Substitutions in a minibinder against blasticidin-S deaminase

Target, blasticidin-S deaminase from Actinomycetes: MRDTDRALVQAAMAVVKLRCRSDNHTVAAAARTTDGRVFTGVNVYHFTGGPCAEVVAIGAAATQGAGELETIVAVGDRGRGVIPPCGRCRQVLLDYFPSIRVIVGPPEALRAVPVADLLPETYVWSDHQVEVPAGPPRTGVWPMPVVPGSRQAAED

Starting design, an 88-residue minibinder: SDDSAAELEASAQAQARIIYQVFAQDGVDLGFPLPPKGENFTQAQLRKIFKEFLKFFGVAKDDAELDKYSNEELKRMFLKHIREHENQ

The site centers on a target helix running from D3 to R19, with small alanines (A7, A11, A14) along one face and polar R6 and Q10 nearby. The binder's first helix lies along it and reaches the neighboring target strand at V38. Its second helix supplies phenylalanines, while its fourth helix and tail cover target R6, Q10 and the loops around G81 and P107. All structures and effects on binding here come from a computer model, not from measurement. Each trial is compared with the working design, meaning the best variant so far.

Trial 1, H81L+I82S+H85E, is predicted to diminish binding sharply. Binder H81 and the backbone of H85 originally hydrogen bond to target Q10, and binder I82 packs against target R6 and Q10. The new L81 and S82 hardly reach that patch, and E85 lies against target P107 instead. Losing the hold on Q10 is a plausible cause, though no single substitution can be blamed.

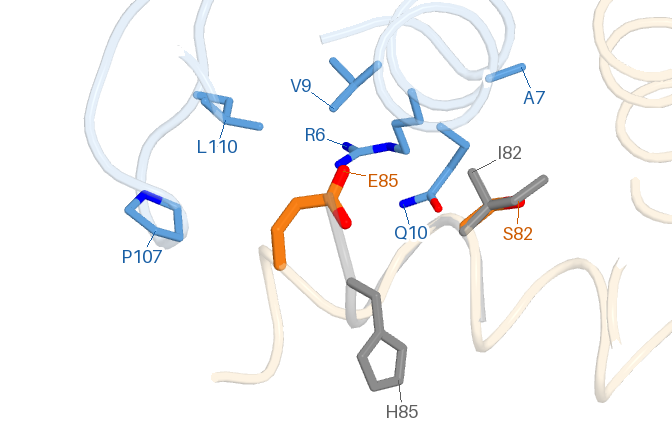
H85E and I82S near target R6, Q10 and P107, with old side chains in gray, new ones in orange and target residues in blue. In every panel, a dashed line is a polar contact in that particular model; the text counts only contacts that most of the models share.

Trial 2 makes Q25E+F56M+E86N, and predicted binding is again greatly diminished. Beforehand, binder Q25 hydrogen bonds to the backbone of target V38, binder F56 covers target A14, K17 and L18, and binder E86 forms a salt bridge with target R6. The variant cannot be placed reliably on the target, so there are no new contacts to explain the loss.

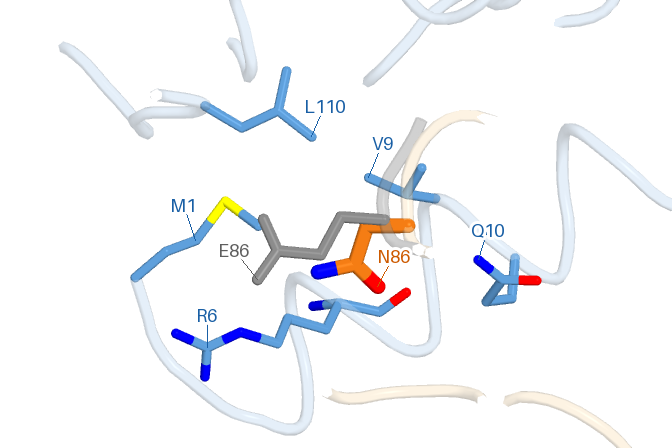
E86N with target R6, V9, Q10 and L110.

In trial 3, I19M+Q21D+E86P is predicted to diminish binding by a wide margin. Binder Q21 hydrogen bonds to the target backbone at G36 and V38 and rests against R37, whereas the shorter aspartate reaches only V38. Binder M19 gains packing against target A11, and binder P86 exchanges the salt bridge for contacts with target Q10 and L110. This trial alone cannot separate those effects.

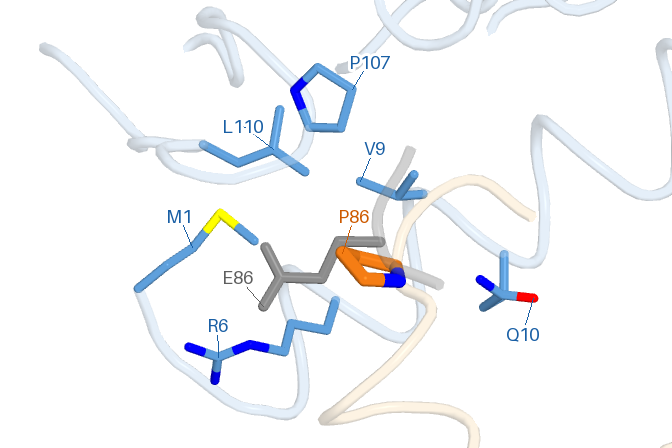
E86P with target R6, Q10, P107 and L110.

Trial 4 takes E86P alone, which is predicted to boost binding and enters the working design. The salt bridge to target R6 gives way to a backbone hydrogen bond with target Q10 and packing against target L110. Proline restricts the backbone and offers a nonpolar ring, which may be worth more in this tail than an exposed charge pair. The loss in trial 3 therefore probably involves I19M, Q21D or both.

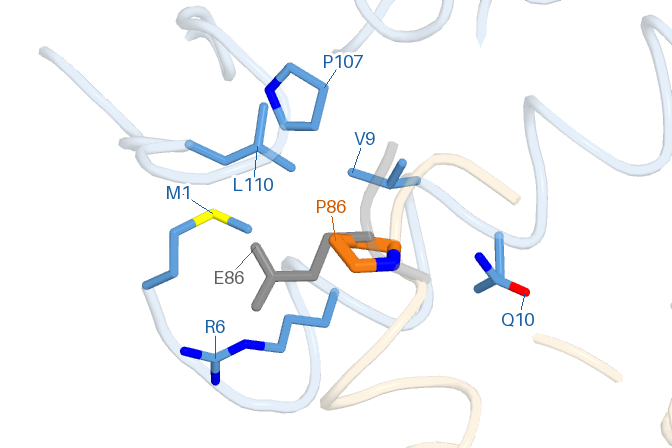
E86P beside target R6, V9, Q10 and L110.

With R83T+Q88R in trial 5, the prediction is for strongly diminished binding. Binder position 83 only grazes target R6 as either arginine or threonine. The clearer change is at the binder's C-terminus, where Q88 has a backbone hydrogen bond to target K17 that R88 lacks. Putting a positive side chain near that lysine may be unfavorable, but R83T could contribute too.

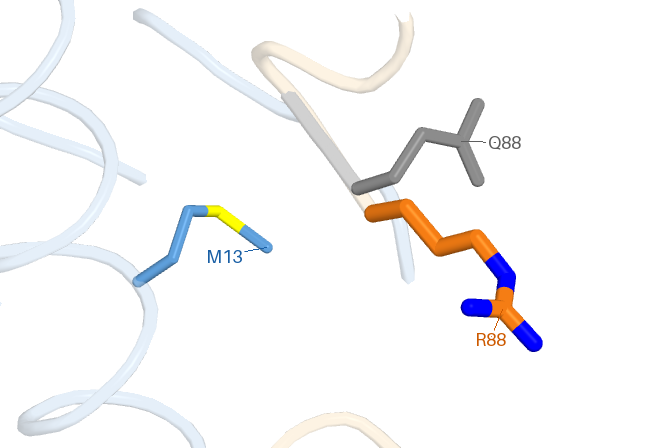
Q88R with target M13.

Trial 6, I82Q, is predicted to diminish binding. Both side chains pack against target R6 and Q10, so the contacts alone do not explain the difference. A reasonable inference is that branched, nonpolar isoleucine suits the aliphatic stems of those residues better than a flexible amide does, which also fits the serine in trial 1.

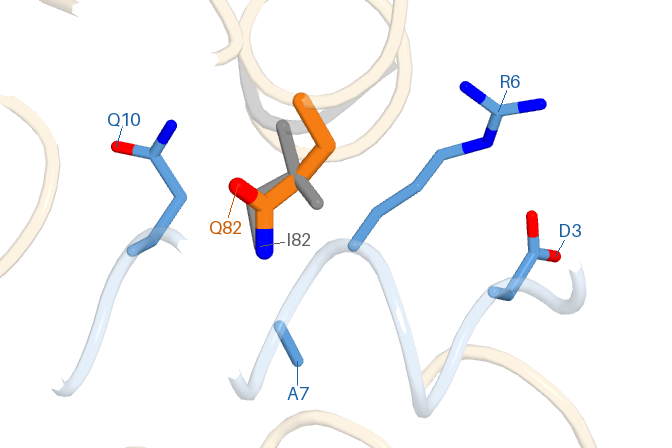
I82Q among target D3, R6, A7 and Q10.

Trial 7 combines F53Y+F56L+N87V for a predicted boost in binding, and all three carry forward. Binder F53 only packs against target Q10, while tyrosine, with its added hydroxyl, hydrogen bonds to it. Binder L56 covers the same target A14, K17 and L18 as the phenylalanine, so a ring seems unnecessary there. Binder V87 stays against target G81 and P107 and adds a backbone hydrogen bond to Q10. Meanwhile binder H81 and P86 lose their bonds to that glutamine, so it changes partners, and the gain belongs to the set as a whole.

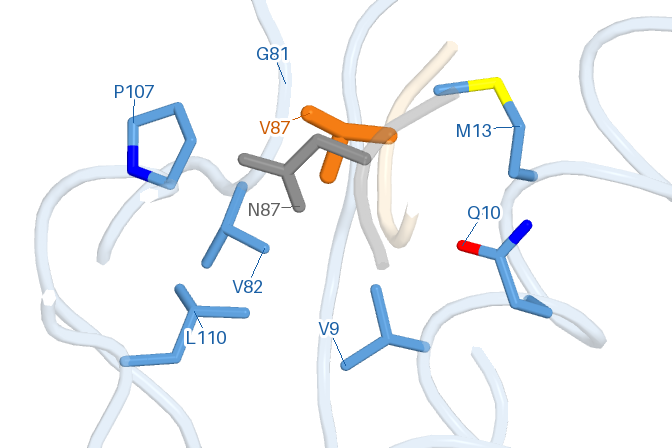
N87V with target Q10, G81, V82 and P107.

V22A+D26N, in trial 8, is predicted to boost binding, and both join the working design. Binder A22 touches target A11 as the valine did. Binder N26 gives up the aspartate's salt bridge with target R19, but hydrogen bonds to target R19 and T40 and extends its packing to target V15. Neighbors gain too: binder F23 meets target A14, binder V28 meets target L18, and binder Q25 bonds to the backbone of target T40. The smaller residue at 22 may let the helix settle closer, though neither substitution is tested alone.

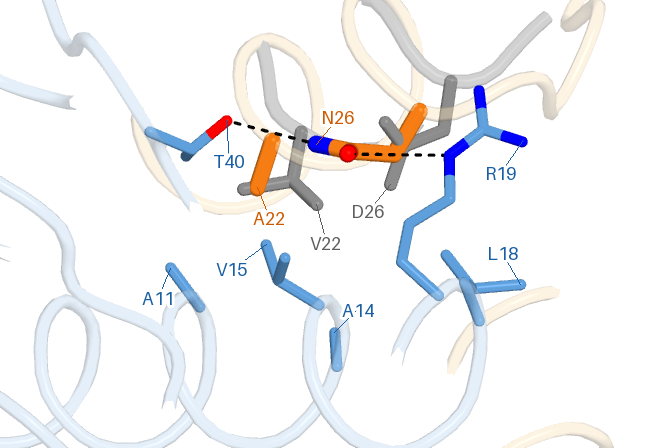
D26N and V22A with target A11, V15, L18, R19 and T40.

Trial 9 introduces A22L+V87L+Q88L, which is predicted to diminish binding severely. Binder L22 reaches target A11 and A14, while binder I19 and F23 lose their packing against that helix, as if the larger side chain were propping the surfaces apart. In the binder's tail, L87 shifts onto target V9, M13 and P107, and the backbone hydrogen bonds from positions 87 and 88 to target Q10 and K17 disappear. Either region could account for the loss.

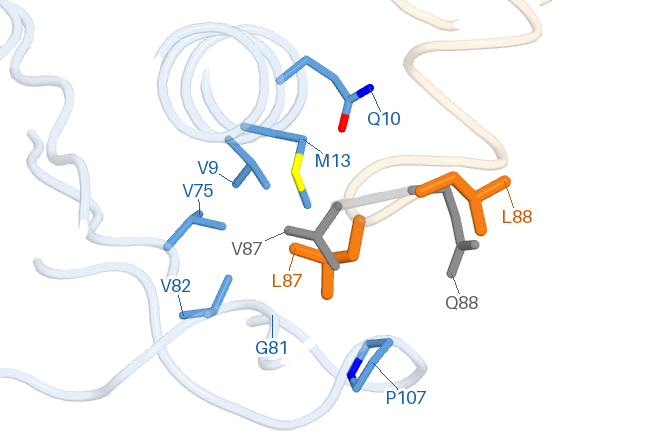
V87L and Q88L near target V9, Q10, M13 and P107.

In trial 10, I19V leaves predicted binding about the same and is not kept. Binder I19 packs against target Q10 and A11, whereas valine, one carbon smaller, makes no consistent contact with the target. That packing apparently contributes little. This makes Q21D the likelier suspect in trial 3, although a longer methionine at 19 could behave differently from valine.

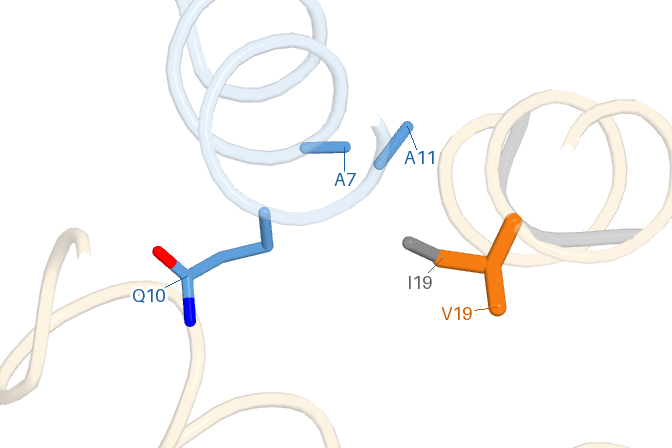
I19V with target A7, Q10 and A11.

For trial 11, K37A+I82H, the model predicts diminished binding. Binder K37 only brushes target D35, so alanine removes little there. Binder H82 retains target R6 and Q10 but loses the isoleucine's contact with target A7. The tail also rearranges, with the backbone bond to target Q10 passing from binder V87 to P86. Given trial 6, replacing I82 is the more probable cause.

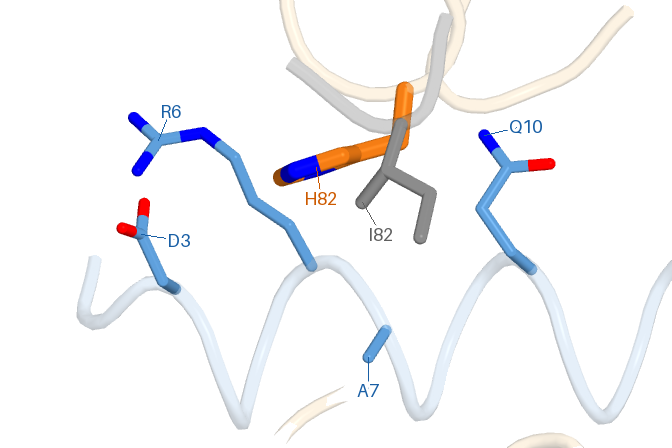
I82H among target D3, R6, A7 and Q10.

Trial 12, K37P+V87N, is predicted to have little effect on binding, so the working design stands. Binder P37 loses the marginal contact with target D35, which supports the view that the lysine matters little. Binder N87 keeps the backbone hydrogen bond to target Q10 and the packing against target G81, touching P107 in place of V75. Valine is evidently not required for that bond in this background.

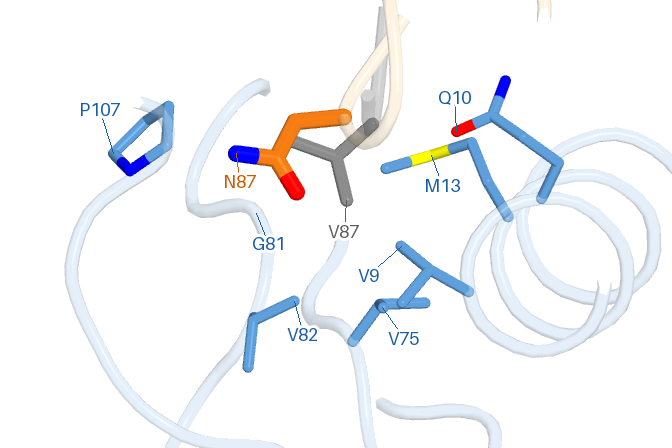
V87N with target Q10, V75, G81 and P107.

With Q25I in trial 13, predicted binding is essentially unchanged, and the glutamine stays. Binder Q25 hydrogen bonds to the backbone of target V38 and T40 and to the T40 side chain, while isoleucine merely skims that strand. The contacts do not explain why losing these bonds costs so little. One possibility is that they only just repay the cost of stripping water from the polar groups.

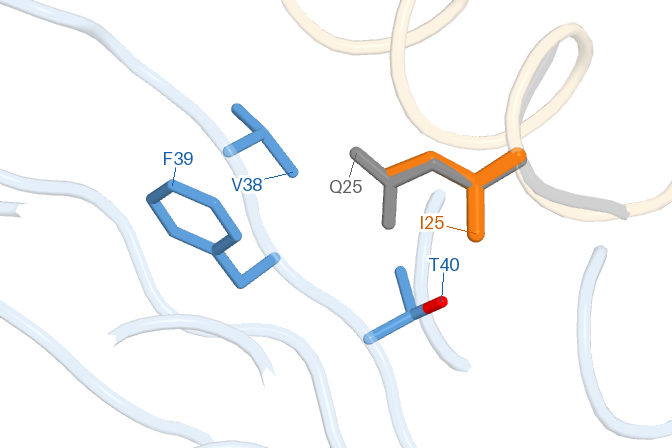
Q25I alongside target V38, F39 and T40.

Trial 14 makes Q15A, which is predicted neither to boost nor to diminish binding appreciably and is not carried forward. Binder Q15 rests against target D3 and A7, and alanine keeps only a faint contact with A7. Elsewhere binder R83 gains a salt bridge with target D3, while the tail loses packing against target V75 and P107. These changes may offset each other, or the glutamine may simply add little.

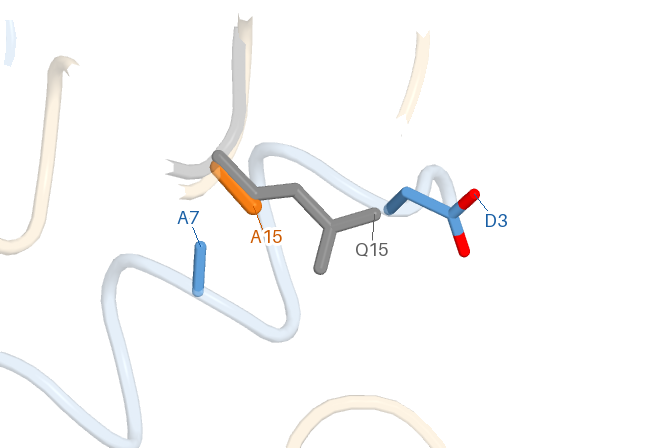
Q15A with target D3 and A7.

In trial 15, A5E+V87N gives about the same predicted binding, leaving the working design as it is. Binder position 5 has no stable contact with the target as either residue. Binder N87 behaves as in trial 12, holding its backbone bond to target Q10 and lying against target G81 and P107. The two results suggest that the gain in trial 7 owes more to F53Y or F56L than to N87V, although the background has changed since then.

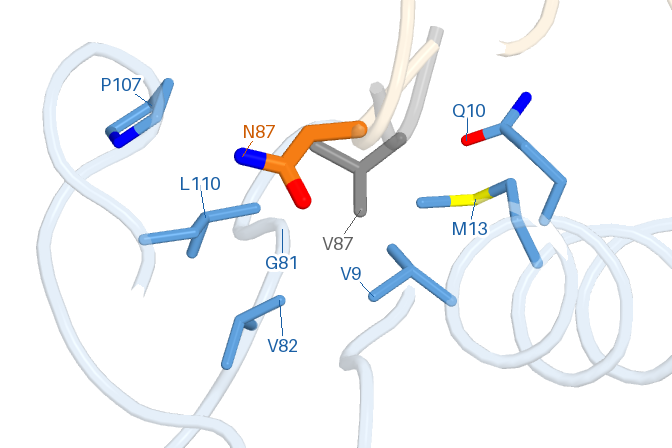
V87N near target Q10, G81, P107 and L110.

The best design overall carries V22A+D26N+F53Y+F56L+E86P+N87V, a set predicted to boost binding greatly over the start. Its sequence is: SDDSAAELEASAQAQARIIYQAFAQNGVDLGFPLPPKGENFTQAQLRKIFKEYLKLFGVAKDDAELDKYSNEELKRMFLKHIREHPVQ

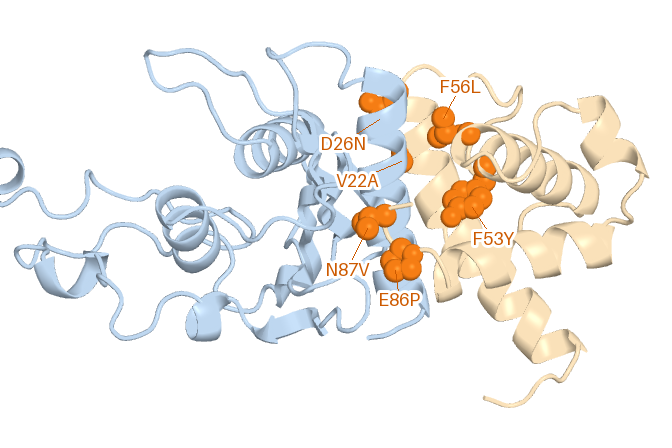
The whole final complex, with the target in pale blue, the binder in pale orange and the side chains that differ from the start as orange spheres.

The predictions favor a binder that fits closely against the target's alanine-rich helix and surrounds target Q10, here with hydrogen bonds from binder Y53 and the backbone of positions 85 and 87. The cleanest evidence, from single substitutions, supports nonpolar isoleucine at binder 82 and proline at 86. Grouped substitutions support a small residue at binder 22 facing target A11, a neutral amide at 26 beside target R19 and T40, and tyrosine at 53 together with leucine at 56. Binder I18 and F57 provide broad nonpolar packing but are never varied.

Binder positions 5, 15, 25 and 37 each tolerate at least one replacement, as do 19 with valine and 87 with asparagine. The changes to avoid, going by the predictions, are polar residues at 82 and, less certainly because they come in groups, bulk at 22, a short acidic side chain at 21, and tail substitutions that break the backbone hydrogen bonds to target Q10 and K17.